User: The target is GIY-YIG domain-containing protein from Ureibacillus, and the binder is a nanobody.

Target sequence: MTSSRKTTKNNKEKNVLIYVGPTVKGLSRYSSFIGGYPEIHNAHKENCPAFTTLFIEPERLIDFEKKLKNPNSVESAFYKNVEKYFSEVK
Starting nanobody, numbered, like the target, sequentially along the chain: QVQLQESGGGLVQAGESLRLSCAASGGTSSLNGMGWFRQAPGKEREFVASIDLSNGYEYAMDFVKGRFTISRDNSKNTLYLQMNSLKPEDTAVYYCAARKSKTGFPSEDYFDYWGQGTQVTVSS

A model of the two together, with the target as the first chain:
């Protein structure tokens, strides 16, 4: 086994995530974040854990979008959870 | 290195309950999530429920909410799925899975370790 196999996803830019949840105040859908999950949104981690899961790797975007169209997918379930969360935050 | 072993499957009638167990062994300190997936004959494997090991937050699909409860025993590295009010549609092989990734989205591609599965059959 070669060490290069362990790092198959090693791009020069590390930890880029794209937000794929619903657009909400202060956060647009498809916003990019270098360095991973944006700490400015840490307040949502406890109250809506599904929100943190909607920051995904860019190479997953097309697949995520296809699956989101299926209302029974896990993608749809988490998306709706976040929609509900933000509709109830005052 | 991490090994997962499911147990608790079987044949039951609609409306009955089963409790699945998943024992984890080997480098388990590296795990950040564990969960359950299921695969009915001729269908793709689908997510059922998971728990984030760092904070205890649980995720479950709507089709099982109110009927299935995920939990764990940290002292035994064991994950459970309590399945109540079982329906014939719940018939499937149930897989325990674990991830090292801190990304919580429960795509099966993010889960690094898988058990061999346990059969659950619910007759009407």
């Amino acid at each position: 086994m070669t060490s290069s196999r362990k790092t198959t996803k090693n791009n020069k830019e590390k930890n880029v995530l794209i937000y794929v949840g619903p657009t909400v105040k202060g956060l647009s859908r498809y916003s990019s974040f270098i360095g991973g999950y944006p700490e400015i949104h840490n307040a949502h981690k406890e109250n809506c854990p599904a929100f943190t899961t909607l920051f995904i790797e860019p190479e997953r975007l097309i697949d995520f979008e296809k699956k989101l169209k299926n209302p029974n997918s896990v993608e749809s379930a988490f998306y709706k959870n976040v929609e509900k969360y933000f509709s109830e935050v005052k | 290195q991490v090994q997962l072993q499911e147990s608790g499957g079987g044949l039951v009638q609609a409306g009955e309950s089963l409790r699945l167990s998943c024992a984890a062994s080997g480098g388990t300190s590296s795990l950040n999530g564990m969960g359950w997936f299921r695969q009915a004959p001729g269908k793709e494997r689908e997510f059922v429920a998971s728990i984030d090991l760092s904070n205890g937050y649980e995720y479950a699909m709507d089709f099982v909410k109110g009927r299935f409860t995920i939990s764990r025993d940290n002292s035994k590295n064991t994950l459970y799925l309590q399945m109540n009010s079982l329906k014939p549609e719940d018939t499937a092989v149930y897989y325990c899975a674990a991830r090292k990734s801190k990304t919580g989205f429960p795509s099966e591609d993010y889960f690094d370790y898988w058990g061999q599965g346990t059969q659950v059959t619910v007759s009407s």

Structures and binding changes alike come from a computational model that scores predicted interfaces; nothing here is measured.

The first variant carries Tyr110Val, in the binder's CDR3. How does it fare?

Model: Tyr110Val is predicted to be harmless but no help, so the starting design remains the incumbent. Tyr110 lies against the target's Arg60, and Val110 does too. The smaller side chain keeps that contact without its aromatic ring, which suggests the ring adds little here.

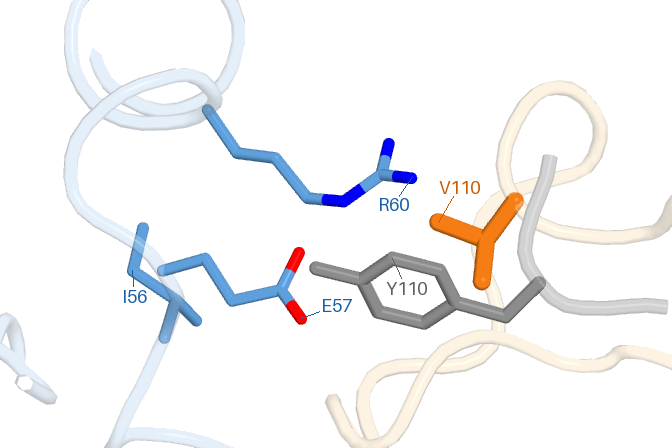
Close-up of Tyr110Val near the target's Ile56, Glu57 and Arg60, with the old side chain in gray, the new one in orange and target residues in blue. The close-ups each come from a single predicted structure, whose polar contacts are dashed; the description keeps to bonds found in a majority of the models.

User: Next come two CDR3 mutations together, Gly104Ser and Phe105Asn. What does the model say?

Model: The pair is predicted to impair binding, and the incumbent stays. Gly104 only grazes the target's Thr53, but Phe105 is buried among Thr53, Leu54, Phe64, Val74, Glu75 and Phe78. The variant's pose is too uncertain to read new contacts from. A likely reason is that polar Asn105 is a poor substitute for a large aromatic ring in a mostly greasy pocket, though Gly104Ser could also contribute.

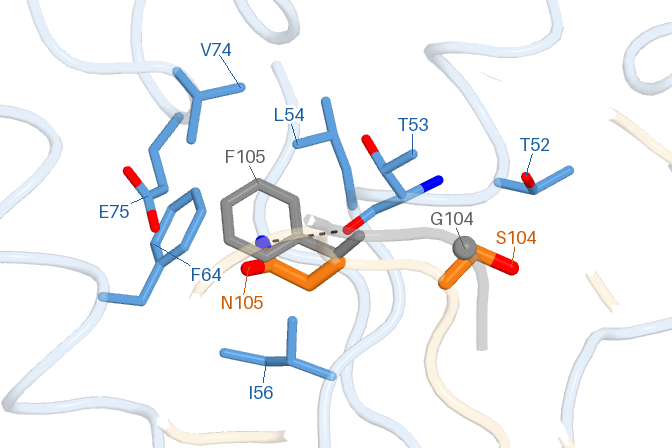
Close-up of Gly104Ser and Phe105Asn, with Thr52, Thr53, Leu54, Ile56, Phe64, Val74 and Glu75 of the target.

User: What about Pro106Asp combined with Tyr110Phe, both in CDR3?

Model: Predicted affinity decreases, and the incumbent is unchanged. In the incumbent, Pro106 sits against the target's Phe78 and Tyr110 against Arg60; the model can't place the variant reliably enough to show what replaces them. A charged Asp beside aromatic Phe78 is a plausible cause, but this pair alone can't separate the two mutations.

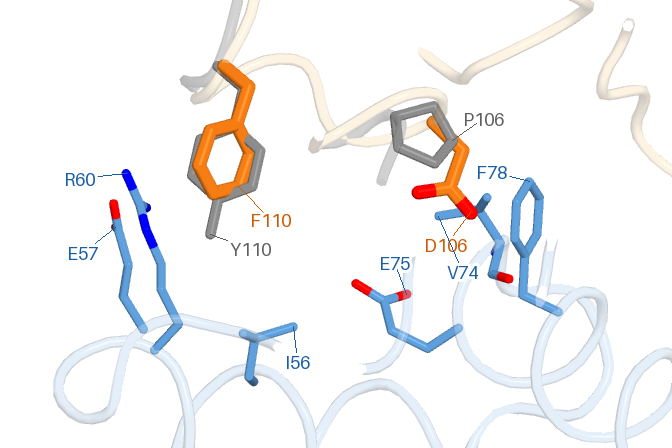
Close-up of Pro106Asp and Tyr110Phe, the variant laid onto the earlier design's pose, with the target's Ile56, Glu57, Arg60, Val74, Glu75 and Phe78.

User: Pro106Leu tests position 106 by itself, with a side chain that is hydrophobic rather than charged. Does that work?

Model: No, this variant is also predicted to be harmful, so Pro106 stays. It gives up a proline that rests on the target's Phe78, and its own contacts can't be read with confidence. Since leucine is greasy too, hydrophobicity alone doesn't seem to satisfy this spot; the larger side chain may simply fit less well.

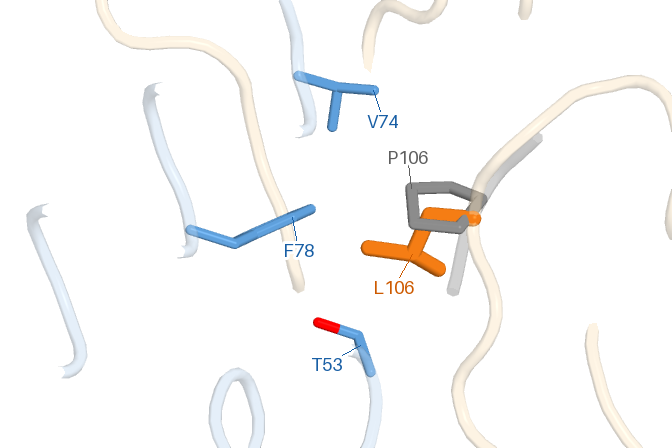
Close-up of Pro106Leu with Thr53, Val74 and Phe78 of the target.

User: Moving to CDR2, a variant combines Tyr57His and Tyr59Val. What happens?

Model: The model expects tighter binding, and this variant becomes the incumbent, carrying both mutations forward. Tyr57 lies across the target's Lys45, Glu46 and Pro49, whereas His57 merely brushes Lys45. Tyr59 touches Pro49, Thr53 and Phe78; Val59 keeps Pro49 and Phe78. The improvement comes despite fewer contacts, perhaps because compact, hydrophobic Val59 suits those two neighbors. The pair doesn't yet show which mutation matters.

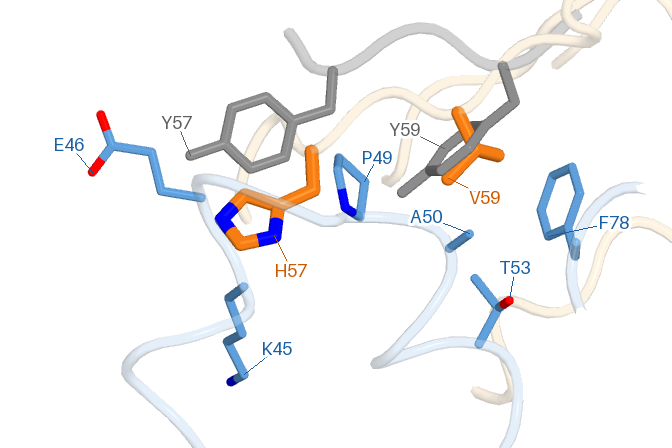
Close-up of Tyr57His and Tyr59Val beside the target's Lys45, Glu46, Pro49, Ala50, Thr53 and Phe78.

User: Back in CDR3, Pro106Phe puts an aromatic ring at position 106. Would that suit Phe78?

Model: It is predicted to be strongly harmful, a larger drop than with Pro106Leu, and the incumbent keeps its proline. Pro106 rests on the target's Phe78, and no trustworthy pose shows where Phe106 would go. Aromatic rings often pair well, but the bulk of this one probably outweighs any such benefit here.

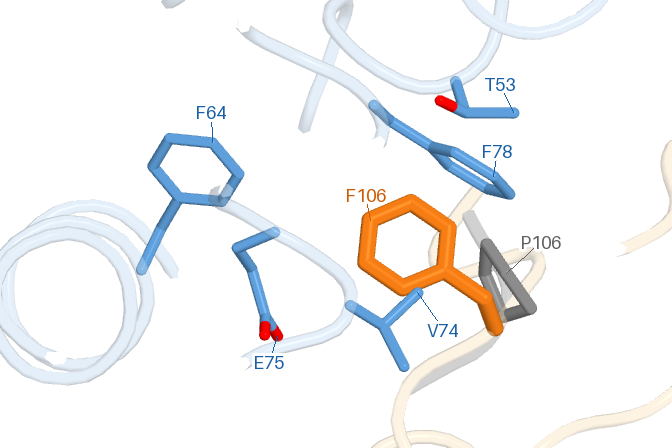
Close-up of Pro106Phe with the target's Thr53, Phe64, Val74, Glu75 and Phe78.

User: Tyr110Lys brings a positive charge to CDR3. How does this variant compare?

Model: It is predicted to bind about as well as the incumbent, which therefore stays. Tyr110 sits against the target's Arg60. Lys110 still does, and it adds a salt bridge with Glu57, but its positive charge also lies close to that of Arg60. Attraction and repulsion may roughly cancel. Elsewhere, the binder's Asp109 loses its salt bridge with the target's Lys67, while His57 gains a hydrogen bond to Glu46.

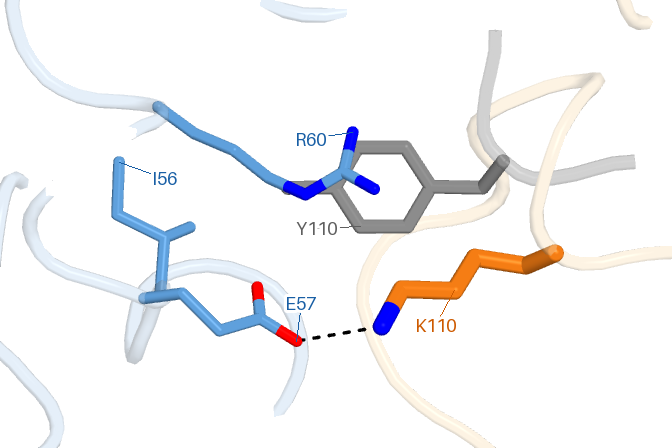
Close-up of Tyr110Lys with Ile56, Glu57 and Arg60 of the target.

User: His57Tyr restores the original CDR2 residue while leaving Val59 in place. Does that change anything?

Model: Hardly: predicted affinity stays about level, and the incumbent keeps His57. The histidine just brushes the target's Lys45, while Tyr57 rests on it more fully, yet the extra contact brings no predicted gain. This variant also helps with the earlier pair. If position 57 can revert at no cost, most of that improvement probably came from Tyr59Val.

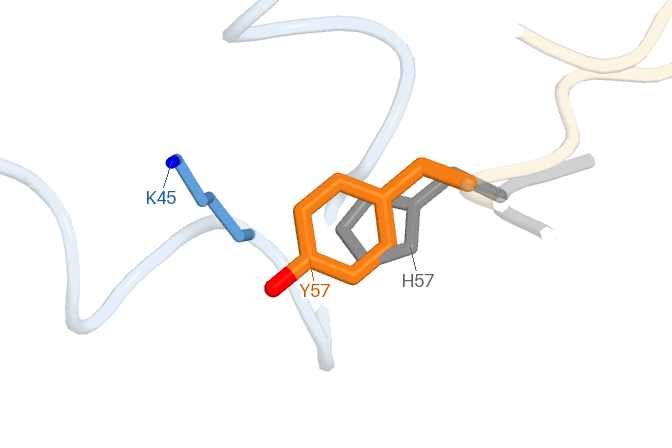
Close-up of His57Tyr beside the target's Lys45.

User: Phe105Asn now comes alone, with Gly104 untouched. What is the result?

Model: Binding is again predicted to be impaired, and Phe105 remains in the incumbent. The phenylalanine fills a site formed by the target's Thr53, Leu54, Phe64, Val74, Glu75 and Phe78, and the model has no dependable placement for Asn105. With Gly104 intact, the loss belongs to this mutation, consistent with a small polar side chain being unable to replace the ring.

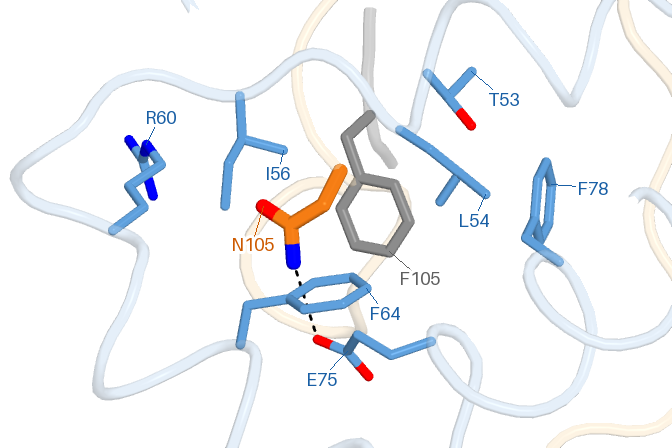
Close-up of Phe105Asn with the target's Thr53, Leu54, Ile56, Arg60, Phe64, Glu75 and Phe78.

User: Thr103Val, also in CDR3, swaps a hydroxyl for a methyl group. Is that a good trade?

Model: Yes, by the model's estimate: the mutation is predicted to be helpful, and Val103 enters the incumbent. Thr103 makes a hydrogen bond to the target's Glu57 and lies against it. Val103 gives up the hydrogen bond but touches both Glu57 and Ile56. The likely gain is hydrophobic contact with Ile56, which seems to be worth more than the lost polar link.

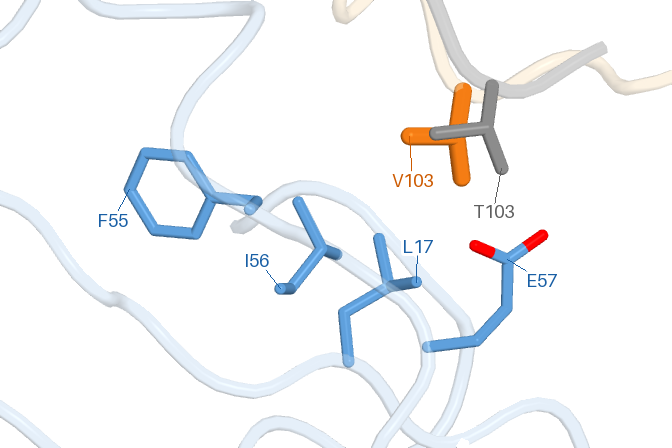
Close-up of Thr103Val beside Leu17, Phe55, Ile56 and Glu57 of the target.

User: Would a slightly larger residue there do as well? This variant has Val103Ile together with Gly104Lys.

Model: The pair is predicted to weaken binding severely, so the incumbent holds. Val103's contacts with the target's Ile56 and Glu57 disappear, as Ile103 finds no lasting partner, and Lys104 makes only light contact with Thr53 and Phe55. The whole pose shifts: Phe105 leaves Thr53, Val59 leaves Pro49 and His57 leaves Lys45. A long, charged lysine in place of glycine could be what displaces the loop, but the two mutations can't be told apart.

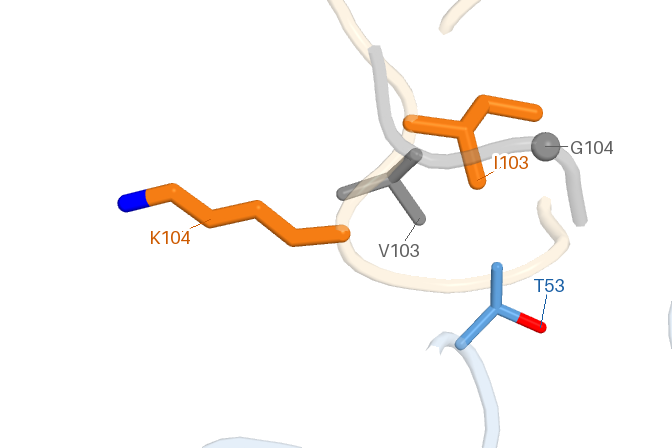
Close-up of Val103Ile and Gly104Lys near the target's Thr53, with the old binder laid onto the new pose.

User: His57Gln returns to CDR2. What does glutamine do there?

Model: It is predicted to improve binding, and Gln57 joins the incumbent. His57 rests against the target's Lys45. Gln57 instead makes a hydrogen bond to the backbone of Lys45 and also reaches Pro49. A flexible polar side chain that can hydrogen-bond while lying along its neighbors appears to suit this edge of the site better than either ring tried.

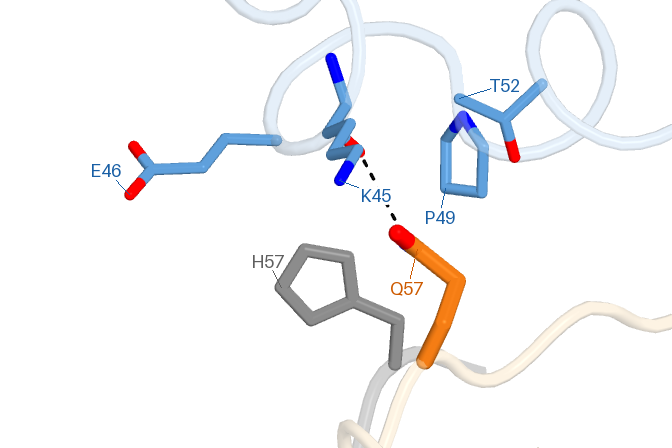
Close-up of His57Gln with the target's Lys45, Glu46, Pro49 and Thr52.

User: Val59Leu makes the neighboring CDR2 side chain a little longer. Does it help?

Model: No, predicted affinity decreases, and Val59 stays in the incumbent. Leu59 keeps the valine's contacts with the target's Pro49 and Phe78 and even adds Thr53, so the contacts don't explain the loss. At most, it hints that the space favors a more compact side chain.

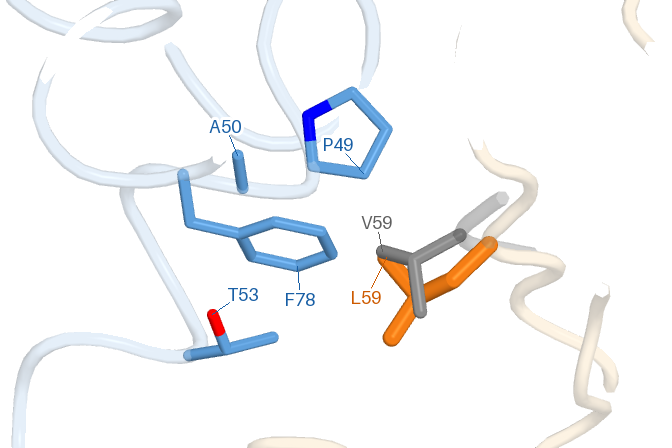
Close-up of Val59Leu with Pro49, Ala50, Thr53 and Phe78 of the target.

User: Asp109Trp replaces a CDR3 acid with a large aromatic residue. What follows?

Model: Almost no net change is predicted, so the incumbent keeps Asp109. That aspartate forms a salt bridge with the target's Lys67 but sits near the like charge of Asp63. Trp109 drops both interactions and lies against Arg60 instead. Phe105 gains contact with Ile56, while Ser101 loses its hydrogen bond to Glu57. Gains and losses seem to balance.

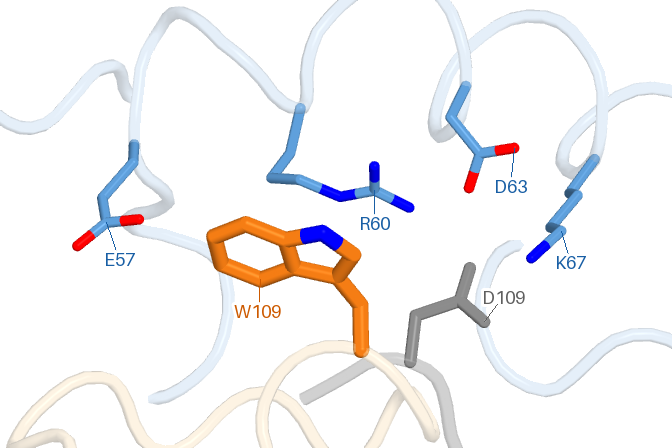
Close-up of Asp109Trp near the target's Glu57, Arg60, Asp63 and Lys67.

User: What if Val59Pro in CDR2 is combined with Tyr110Gly in CDR3?

Model: This variant is predicted to be severely harmful, and the incumbent is kept. Pro59 still touches the target's Pro49 but loses Phe78, and Gly110, with no side chain, loses Arg60. The pose moves as well: Gln57 gives up its hydrogen bond to the backbone of Lys45, and Met61 trades Ala77 for Pro49, Thr53 and Phe78. Loss of hydrophobic contact at position 59 may contribute, but the mutations aren't separated.

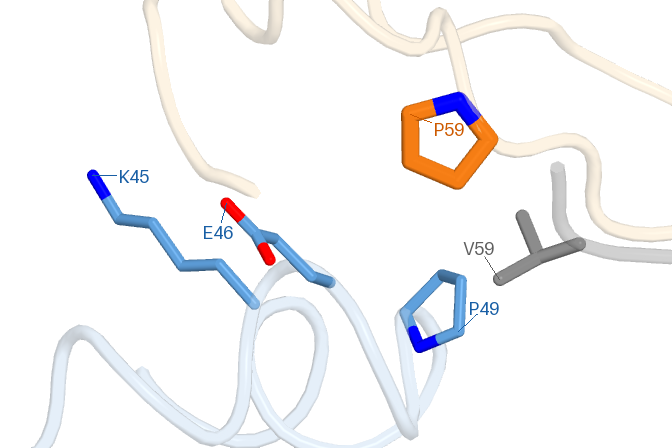
Close-up of Val59Pro with the target's Lys45, Glu46 and Pro49, the old binder laid onto the new pose.

User: Then consider Gly104Ala with Asp109Tyr, both in CDR3. Where does this pair land?

Model: Predicted affinity increases, and both mutations are carried into the incumbent. Gly104 just grazes the target's Thr53, whereas Ala104 makes fuller contact. Tyr109 exchanges the salt bridge with Lys67, and the nearby like charge of Asp63, for contact with Arg60. Phe105 also reaches Ile56. Because Asp109Trp alone is neutral despite a similar Arg60 contact, Ala104 may matter, but neither mutation of this pair is tested alone.

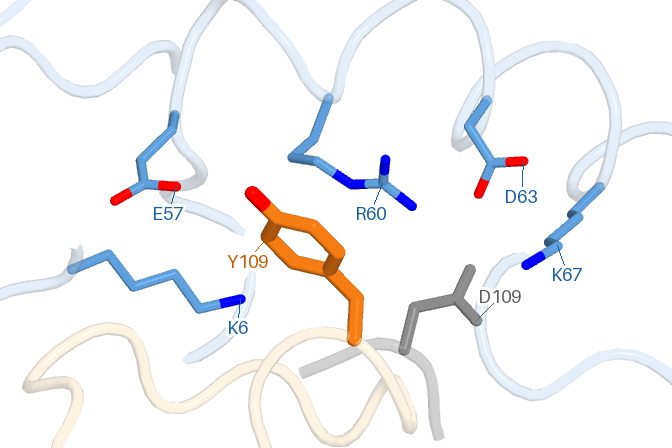
Close-up of Asp109Tyr with Lys6, Glu57, Arg60, Asp63 and Lys67 of the target.

User: Which design stands at the end, and what does this target want from a binder?

Model: The last variant is the overall best, with Tyr57Gln, Tyr59Val, Thr103Val, Gly104Ala and Asp109Tyr relative to the start. It is predicted to bind far better than the starting design, though confidence in its modelled interface is only moderate.

Final sequence: QVQLQESGGGLVQAGESLRLSCAASGGTSSLNGMGWFRQAPGKEREFVASIDLSNGQEVAMDFVKGRFTISRDNSKNTLYLQMNSLKPEDTAVYYCAARKSKVAFPSEYYFDYWGQGTQVTVSS

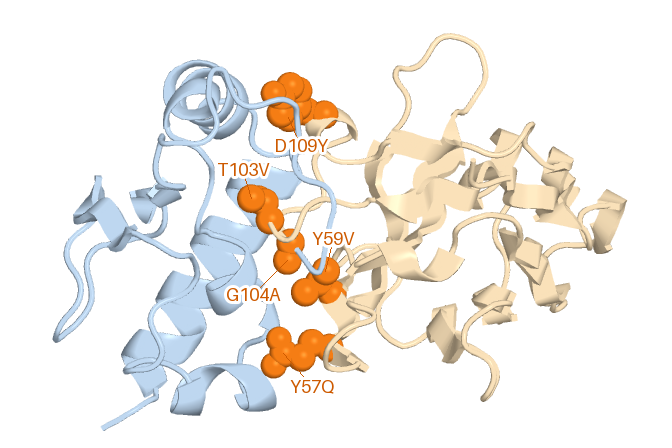
The whole final complex, with the target in pale blue, the binder in pale orange and the side chains that differ from the start as orange spheres.

The predictions favor a hydrophobic core with selective polar contacts at its edge. Phe105 is the anchor, set among the target's Thr53, Leu54, Ile56, Phe64, Val74, Glu75 and Phe78; asparagine there is costly. Pro106 should stay against Phe78, since leucine and phenylalanine both hurt, and aspartate appears in a losing pair.

In CDR2, position 59 favors compact valine against Pro49 and Phe78. Leucine is worse, and proline does badly in a pair. Position 57 favors glutamine, which hydrogen-bonds to the backbone of Lys45; tyrosine and histidine are roughly equal there.

Position 103 favors valine over threonine, beside Ile56 and Glu57. Position 104 seems to want something small: alanine is in a winning pair, serine and lysine in losing ones. At 109, an aromatic residue can replace the acid by resting on Arg60, although tryptophan alone brings no gain. Position 110 tolerates valine or lysine, so it offers little leverage.

What to avoid, then, is a polar side chain in the Phe105 pocket, bulk at 106, and extra length at 59. The framework residues Phe47 and Met61 also touch the Val74, Ala77 and Phe78 surface, but no variant tests them.